# A nanobody interface with a Paenibacillus DUF4279 protein

The target was a DUF4279 domain-containing protein from Paenibacillus, possibly a single domain of it. The site comprised several strands and neighbouring loops. All structures and binding outcomes here were predicted by computer, not measured.

Target sequence: MEKTSIIARFKIYADDFSIDDVSNVLQKDPSDFTIKGQQGKFTVAKETSWNIYTPMSESLDVNQQLGELLSILRPKKVQLLELKDKYQLNYLFSIIIKIKNNQTPAIYFEHDIIEFAHDIKAEFDIDLYVS

Starting nanobody: QVQLQESGGGLVQAGGSLRLSCAASGRTSSILSMGWFRQAPGKEREFVATIIFIDDSTYYTDSVKGRFTISRDNAKNTVYLQMNSLKPDDTAVYYCAAGFALGPDVDFPSQYAYWGQGTQVTVSS

Predicted starting complex, target first:
């Protein structure tokens, strides 16, 4: 792939919570998950986490990817707030960018994602892979 | 949504080599990692090797390091497992797996959403 591509992730994490309870309350299965303390060959899982990802896209606009996550999450805002109180969850939006041939994306945040992230007390993370 | 098809298994003498292939079809843009697990009769499925697509980093279980090499052909949505210096203990059904792993937790099956049907590798002494 000779083009810059973007993936967005929404992560729910804490020291301890039920993956199944989160999935049932949100009516959404995770793309993947970890359980804190699970011993692997390369690492020990340092947190329990529940994750969803967008498909990899060659779009140069991060808001397209964040918009996909928002369409899934906005109808579930009340449930996200309830789960945060129940388990003391942390919420994180990650933007993962593979940059090719100096083709850089526009990285900016539209008001609707800023407002939503503020309302659920989510943080943002940007991971850049330059090649 | 994503289908995985393994090939390249078979019977081989100890010390020999095989190359497994796993072709992905369907919505392959959803895949961030692909790898191999194996299961011998009466044993639990174990991690063998994975390649992470964002940076091409590779991970191997200790028993195959130096003997097995994972690689991919992005144009064909295919990963390969080159298996050299095969031992009878390598006998198993080998499963291709695809998922979303971006870090060192690649040996957790919960990181893989899609699985192939498996291909038999038998190493005779």
């Amino acid at each position: 792939m000779e083009k810059t591509s973007i993936i967005a992730r929404f992560k729910i994490y804490a020291d301890d919570f039920s993956i199944d309870d989160v999935s049932n309350v949100l009516q959404k299965d995770p793309s993947d998950f970890t359980i804190k303390g699970q011993q692997g060959k390369f690492t020990v899982a340092k947190e329990t986490s529940w994750n969803i990802y967008t498909p990899m896209s060659e779009s140069l606009d991060v808001n397209q990817q964040l918009g996909e996550l928002l369409s899934i999450l906005r109808p579930k805002k009340v449930q996200l707030l309830e789960l945060k109180d129940k388990y003391q969850l942390n919420y994180l939006f990650s933007i993962i960018i593979k940059i090719k041939n100096n083709q850089t994306p526009a990285i900016y945040f539209e008001h609707d994602i800023i407002e939503f992230a503020h309302d659920i007390k989510a943080e943002f993370d940007i991971d850049l892979y330059v090649s | 949504q994503v289908q995985l098809q393994e090939s390249g298994g078979g019977l081989v003498q100890a010390g020999g080599s095989l190359r497994l292939s796993c072709a992905a079809s369907g919505r392959t843009s959803s895949i961030l990692s692909m790898g191999w697990f194996r299961q011998a009769p009466g044993k639990e499925r174990e991690f063998v090797a994975t390649i992470i697509f964002i940076d091409d980093s590779t991970y191997y279980t200790d028993s195959v390091k130096g003997r097995f090499t994972i690689s991919r052909d992005n144009a064909k949505n295919t990963v390969y497992l080159q298996m050299n210096s095969l031992k009878p203990d390598d006998t198993a059904v080998y499963y291709c797996a695809a998922g979303f792993a971006l870090g060192p937790d690649v040996d957790f099956p919960s990181q893989y959403a899609y699985w192939g049907q498996g291909t038999q590798v038998t190493v005779s002494s």

Numbering is sequential along each chain rather than by an antibody scheme. All swaps were in the binder, and each mutant was made from and compared with the template, the best design so far.

## The three CDRs and the target's 38–46 loop

The first mutant combined p.Ser29Asn, p.Ile31Val, p.Ile54Leu and p.Phe108Tyr. Binder Ser29 had hydrogen-bonded to target Met56, Ile31 had no steady contact, Ile54 lay against target Lys98 and Tyr129, and Phe108 covered target residues 38–40 and Ala45. The mutant ranked lower. Asn29, Leu54 and Tyr108 all added hydrogen bonds to the target, so the contacts did not explain the loss.

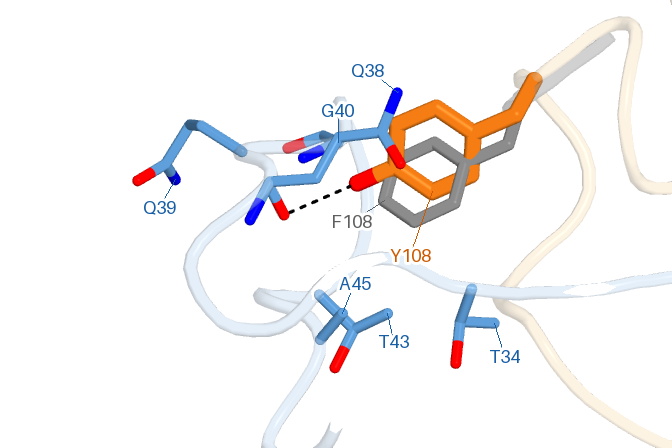
The p.Phe108Tyr swap by target Gln38, Gly40 and Ala45, with the old side chain gray, the new one orange and target residues blue. Only one of the repeated predictions is pictured each time, with dashes for its possible hydrogen bonds; the text follows the consensus of the predictions, so the two can differ.

In CDR3, p.Asp105Tyr replaced a residue that only grazed target Thr34 and Thr43. It gave a predicted gain and became the template. Tyr105 packed against both threonines and target Ala45, and hydrogen-bonded to the target's Lys46 backbone. The ring probably filled a surface that the short aspartate had left open.

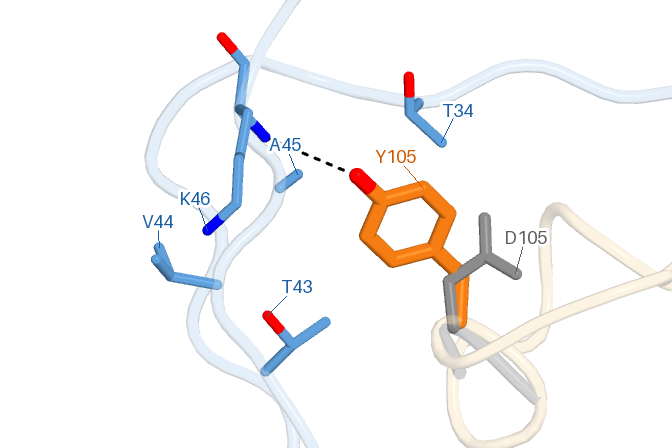
The p.Asp105Tyr swap near target Thr34, Thr43, Ala45 and Lys46.

Next door, p.Pro104Glu replaced a proline resting on target Thr43. The ranking was essentially unchanged, and the template stayed. Glu104 hydrogen-bonded to that threonine, but binder Leu102 lost contact with target Ile96, perhaps offsetting any benefit.

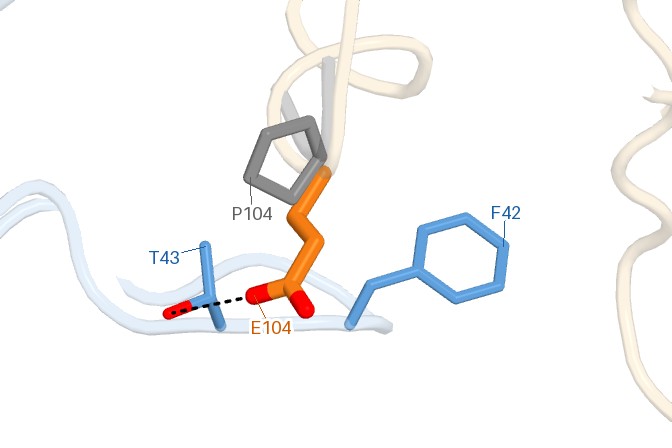
The p.Pro104Glu swap beside target Phe42 and Thr43.

The swaps p.Ile54Tyr, p.Pro104Lys, p.Tyr105Met and p.Ser110Met came together. The old residues had touched, respectively, the target's Lys98 and Tyr129, its Thr43, the patch around its Ala45, and its Phe33. A large predicted loss followed. Met105 lacked the tyrosine's contacts with target Thr43 and Lys46, while binder Leu32 and Leu102 left target Tyr53 and Ile96. No single swap could be blamed.

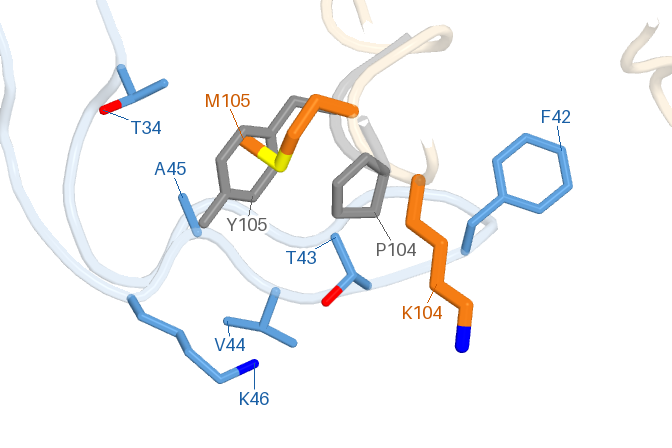
The p.Tyr105Met and p.Pro104Lys swaps with target Thr34 and residues 42–46.

## The target's Phe33 strand and Met56 loop

Alone, p.Ser110Gly removed a side chain that packed on target Phe33 and hydrogen-bonded to its backbone. This was predicted to destabilize the complex. Gly110 merely brushed target Asp32, and binder Leu102 again left target Ile96. The serine hydroxyl probably helped anchor CDR3 to the strand.

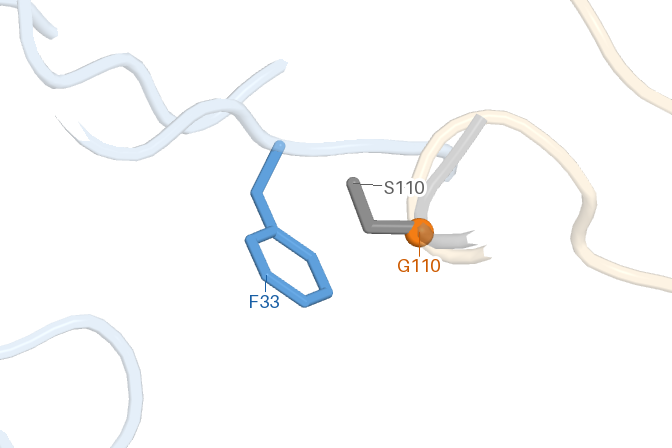
The p.Ser110Gly swap beside target Phe33.

Another mutant paired p.Ser29Asn with p.Ala113Lys. Binder Ser29 had shared a backbone hydrogen bond with target Met56, and Ala113 had scarcely reached target Ser31. The pair ranked higher and was carried forward. Asn29 added a side-chain bond to the Met56 backbone, while Lys113 remained peripheral. That bond may have helped, but neither swap was isolated, and Asn29 had also featured in the lower-ranked first mutant.

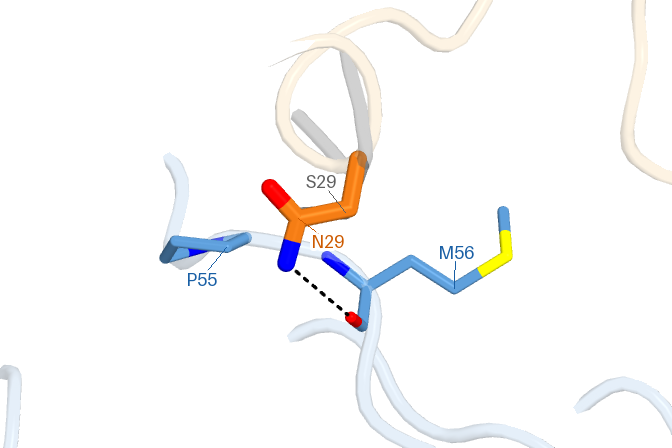
The p.Ser29Asn swap near target Pro55 and Met56.

The reversion p.Asn29Ser accompanied p.Tyr105Arg, changing residues that hydrogen-bonded to the backbone of target Met56 and Lys46, respectively. The mutant ranked far lower. Both side-chain bonds disappeared, although Arg105 still lay against target Thr34, Thr43 and Ala45. Covering that patch may not have been enough without the tyrosine's ring and hydroxyl, though the reversion could have contributed.

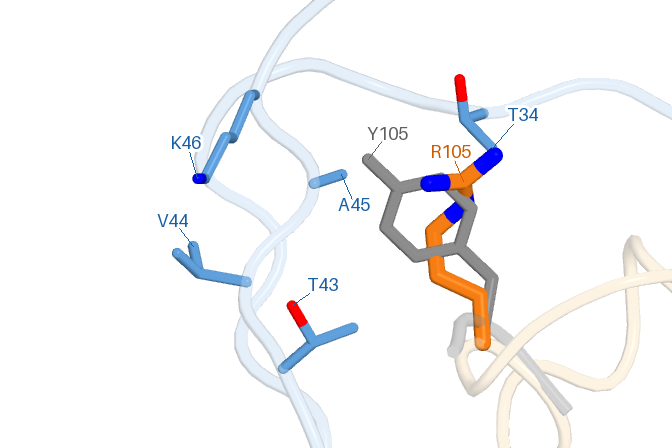
The p.Tyr105Arg swap near target Thr34, Thr43, Ala45 and Lys46.

## The strand surface and the target's Phe42

The next mutant carried p.Ile54Ala, p.Phe100Ile, p.Val106Ile and p.Ala113Lys's successor, p.Lys113Leu. Binder Ile54 had contacted target Lys98 and Tyr129, Phe100 target Ser31 and Tyr53, and Val106 target Phe42, while Lys113 only skimmed target Ser31. The predicted loss was large. Both new isoleucines kept the old partners, but Ala54 no longer reached target Tyr129, and hydrogen bonds to target Lys98 and Met56 were lost. The shorter side chain at 54 was one plausible cause among several.

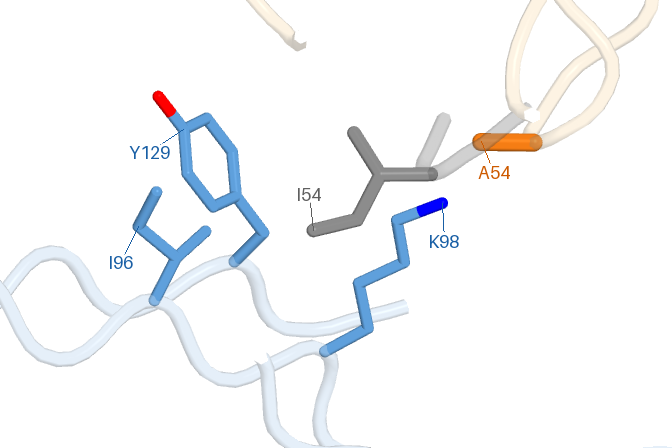
The p.Ile54Ala swap near target Ile96, Lys98 and Tyr129.

With p.Pro104Leu, the proline on target Thr43 gave way to a larger nonpolar residue. Predicted binding held about level, and the proline was kept. Leu104 also reached target Phe42, to no evident benefit. Together with the glutamate result, this suggested a tolerant position.

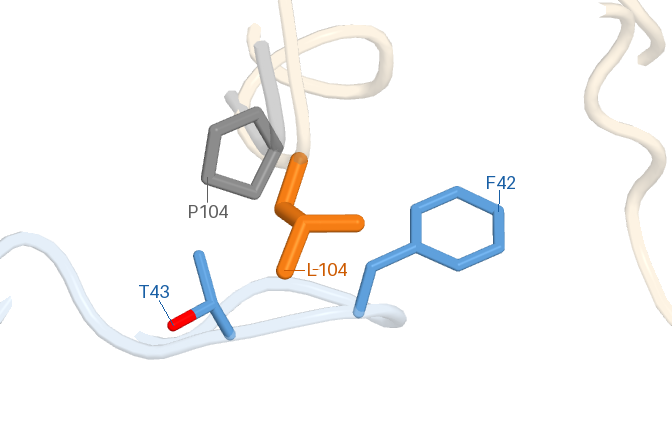
The p.Pro104Leu swap beside target Phe42 and Thr43.

The swaps p.Asp107Glu and p.Ser110Lys altered residues that hydrogen-bonded to the backbone of target Lys41 and Phe33, respectively. They were predicted to destabilize the complex severely. Glu107 kept its bond, but Lys110 made no steady contact, and binder Ile54 shifted from target Lys98 and Tyr129 toward target Ile7 and Ile96. Losing the serine anchor was a likely contributor, consistent with the glycine mutant.

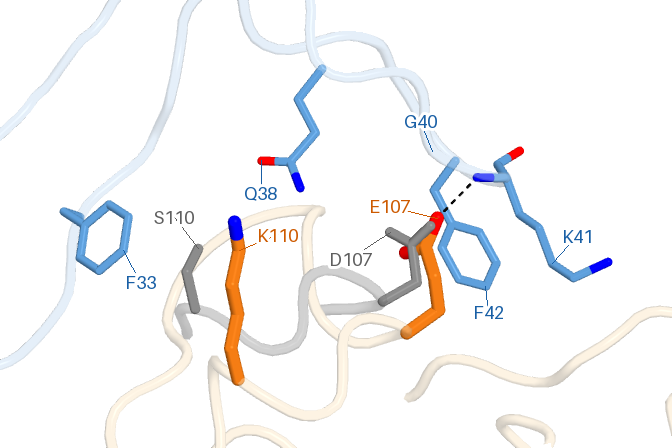
The p.Asp107Glu and p.Ser110Lys swaps near target Phe33, Lys41 and Phe42.

In CDR2, p.Asp55Glu lengthened a residue lying against target Tyr129. It ranked lower. Glu55 kept that contact, and binder Arg72 moved away from the like-charged target Lys98, which should have done no harm. The contacts left this result unexplained.

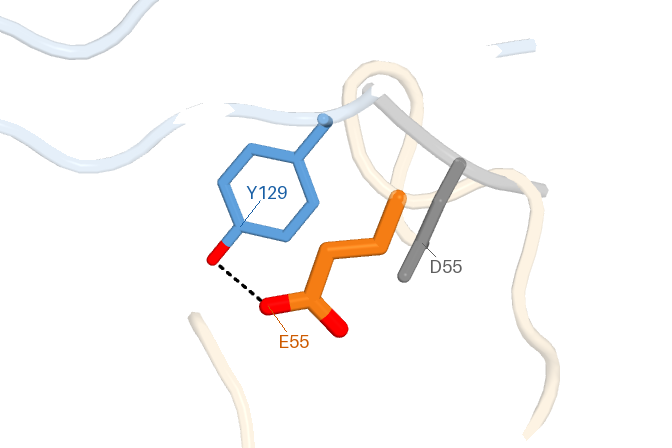
The p.Asp55Glu swap beside target Tyr129.

## CDR3 along the target's loop and adjoining strand

One mutant joined p.Leu102Tyr, at a residue that had packed on target Ile96, with p.Phe108Thr, at the ring covering target residues 38–40 and Ala45. It ranked far below the template. The complex could not be modelled with confidence, so no new contacts could be assigned. Crowding at 102 or loss of the ring at 108 might have been responsible.

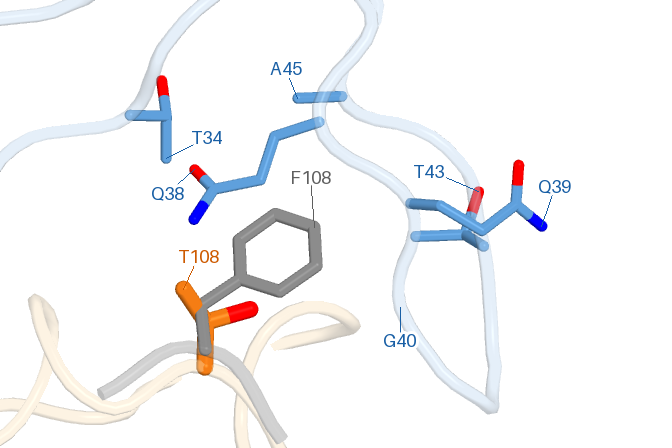
The p.Phe108Thr swap with target Gln38, Gln39, Gly40 and Ala45.

The swaps p.Asn29Asp and p.Asp107Thr changed residues hydrogen-bonded to the backbone of target Met56 and Lys41, respectively. The outcome was a large predicted loss. Asp29 lost the side-chain bond, probably because a carboxylate cannot donate one. Thr107 kept its bond but left target Gly40, and binder Thr61 left target Lys41. Removing a negative charge beside that lysine may also have mattered.

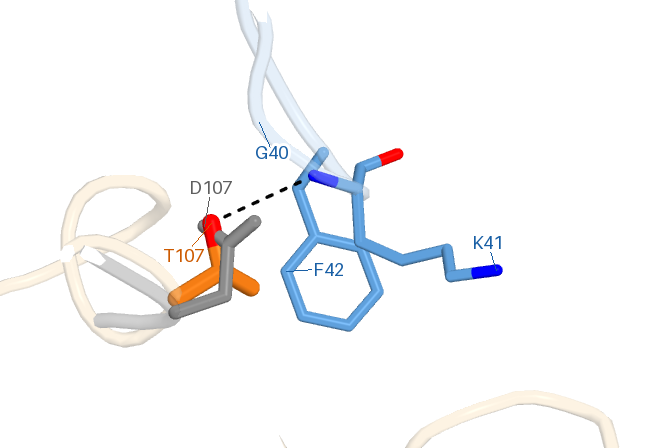
The p.Asp107Thr swap beside target Gly40, Lys41 and Phe42.

A further mutant combined p.Ile54Leu, p.Gly103Pro, p.Phe108Tyr and p.Pro109Glu. Binder Ile54 had touched target Lys98 and Tyr129, Phe108 had covered the target loop, and Gly103 and Pro109 had no steady contacts. The combination was predicted to stabilize the complex and became the template. Tyr108 hydrogen-bonded to the backbone of target Gln38, Gly40, Thr43 and Ala45, and Leu54 packed on target Ile96 and Tyr129. Both had appeared in the lower-ranked first mutant, so context evidently mattered. Pro103 and Glu109, also without steady contacts, may have reshaped CDR3, but no swap was isolated.

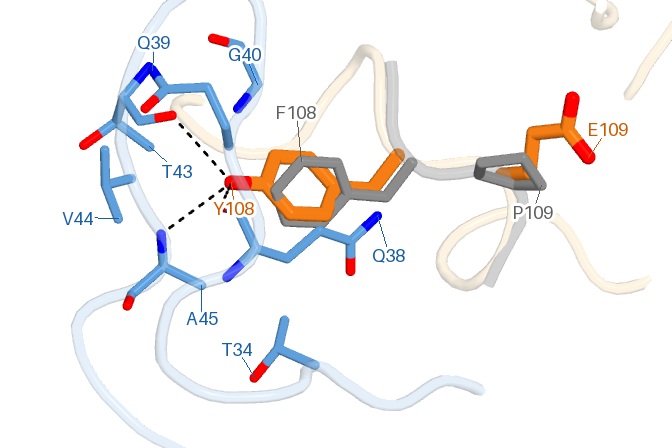
The p.Phe108Tyr and p.Pro109Glu swaps near target Gln38, Gly40, Thr43 and Ala45.

The single swap p.Gln111Glu changed a residue that lay against target Asp32 and hydrogen-bonded to the target's Phe33 backbone. It ranked far lower. Glu111 lost the bond and placed a negative charge beside the aspartate. Repulsion and the missing amide donor probably both contributed.

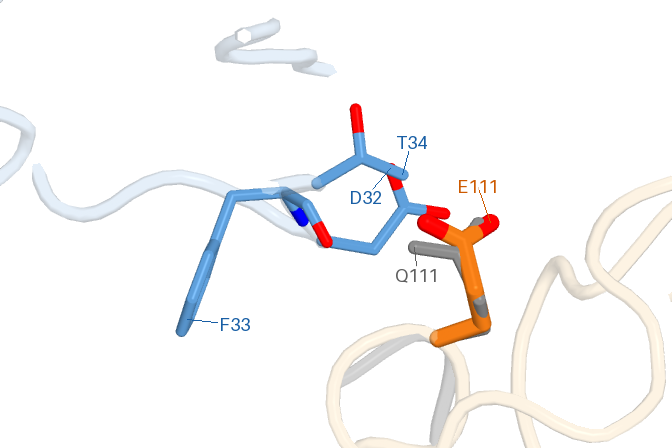
The p.Gln111Glu swap beside target Asp32 and Phe33.

In p.Tyr108Ile, an aliphatic residue replaced the tyrosine that packed against and hydrogen-bonded to the target loop. The predicted loss was again large. Ile108 made only glancing contact with target Gln38 and Ala45, suggesting that this pocket needed the reach of an aromatic ring.

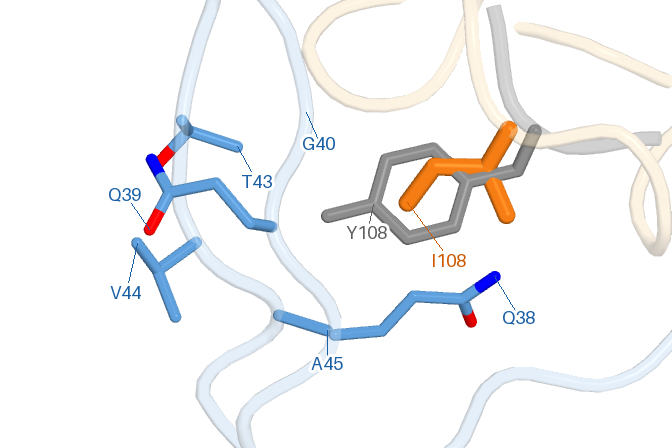
The p.Tyr108Ile swap near target Gln38, Gly40 and Ala45.

## The interface as a whole

The best design carried p.Ser29Asn, p.Ile54Leu, p.Gly103Pro, p.Asp105Tyr, p.Phe108Tyr, p.Pro109Glu and p.Ala113Lys. It ranked far higher than the start, with a confidently predicted interface.

Final nanobody: QVQLQESGGGLVQAGGSLRLSCAASGRTNSILSMGWFRQAPGKEREFVATIIFLDDSTYYTDSVKGRFTISRDNAKNTVYLQMNSLKPDDTAVYYCAAGFALPPYVDYESQYKYWGQGTQVTVSS

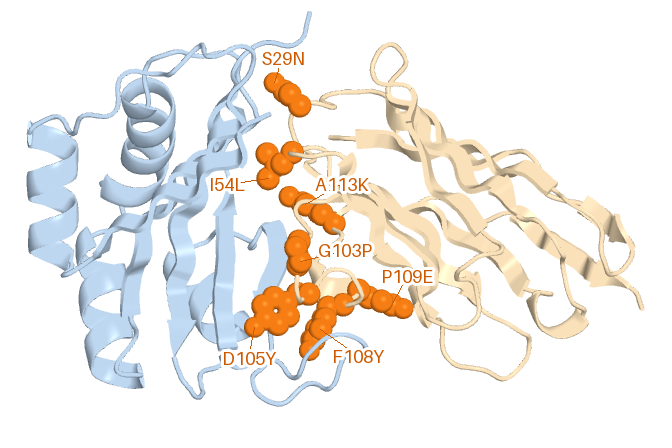
The final complex, with the target pale blue, the binder pale orange and side chains differing from the start as orange spheres.

The predictions favored a CDR3 that combined aromatic packing with hydrogen bonds to exposed target backbone. Binder positions 105 and 108 suited tyrosine against the target's 38–46 loop, although its advantage over phenylalanine at 108 was not isolated. Small, polar Ser110 and neutral Gln111 were favored along the target's Phe33 strand, and Asp55 beside target Tyr129. Combined swaps gave weaker support for an amide donor at binder position 29, a bulky aliphatic residue at 54 and aspartate at 107. Position 104 tolerated both glutamate and leucine.

The predictions argued against a negative charge next to target Asp32, removing the ring at binder position 108, removing the hydroxyl at 110 and lengthening Asp55. Every mutant with a long, flexible side chain at 105 or 110 also ranked far lower, although each carried other swaps.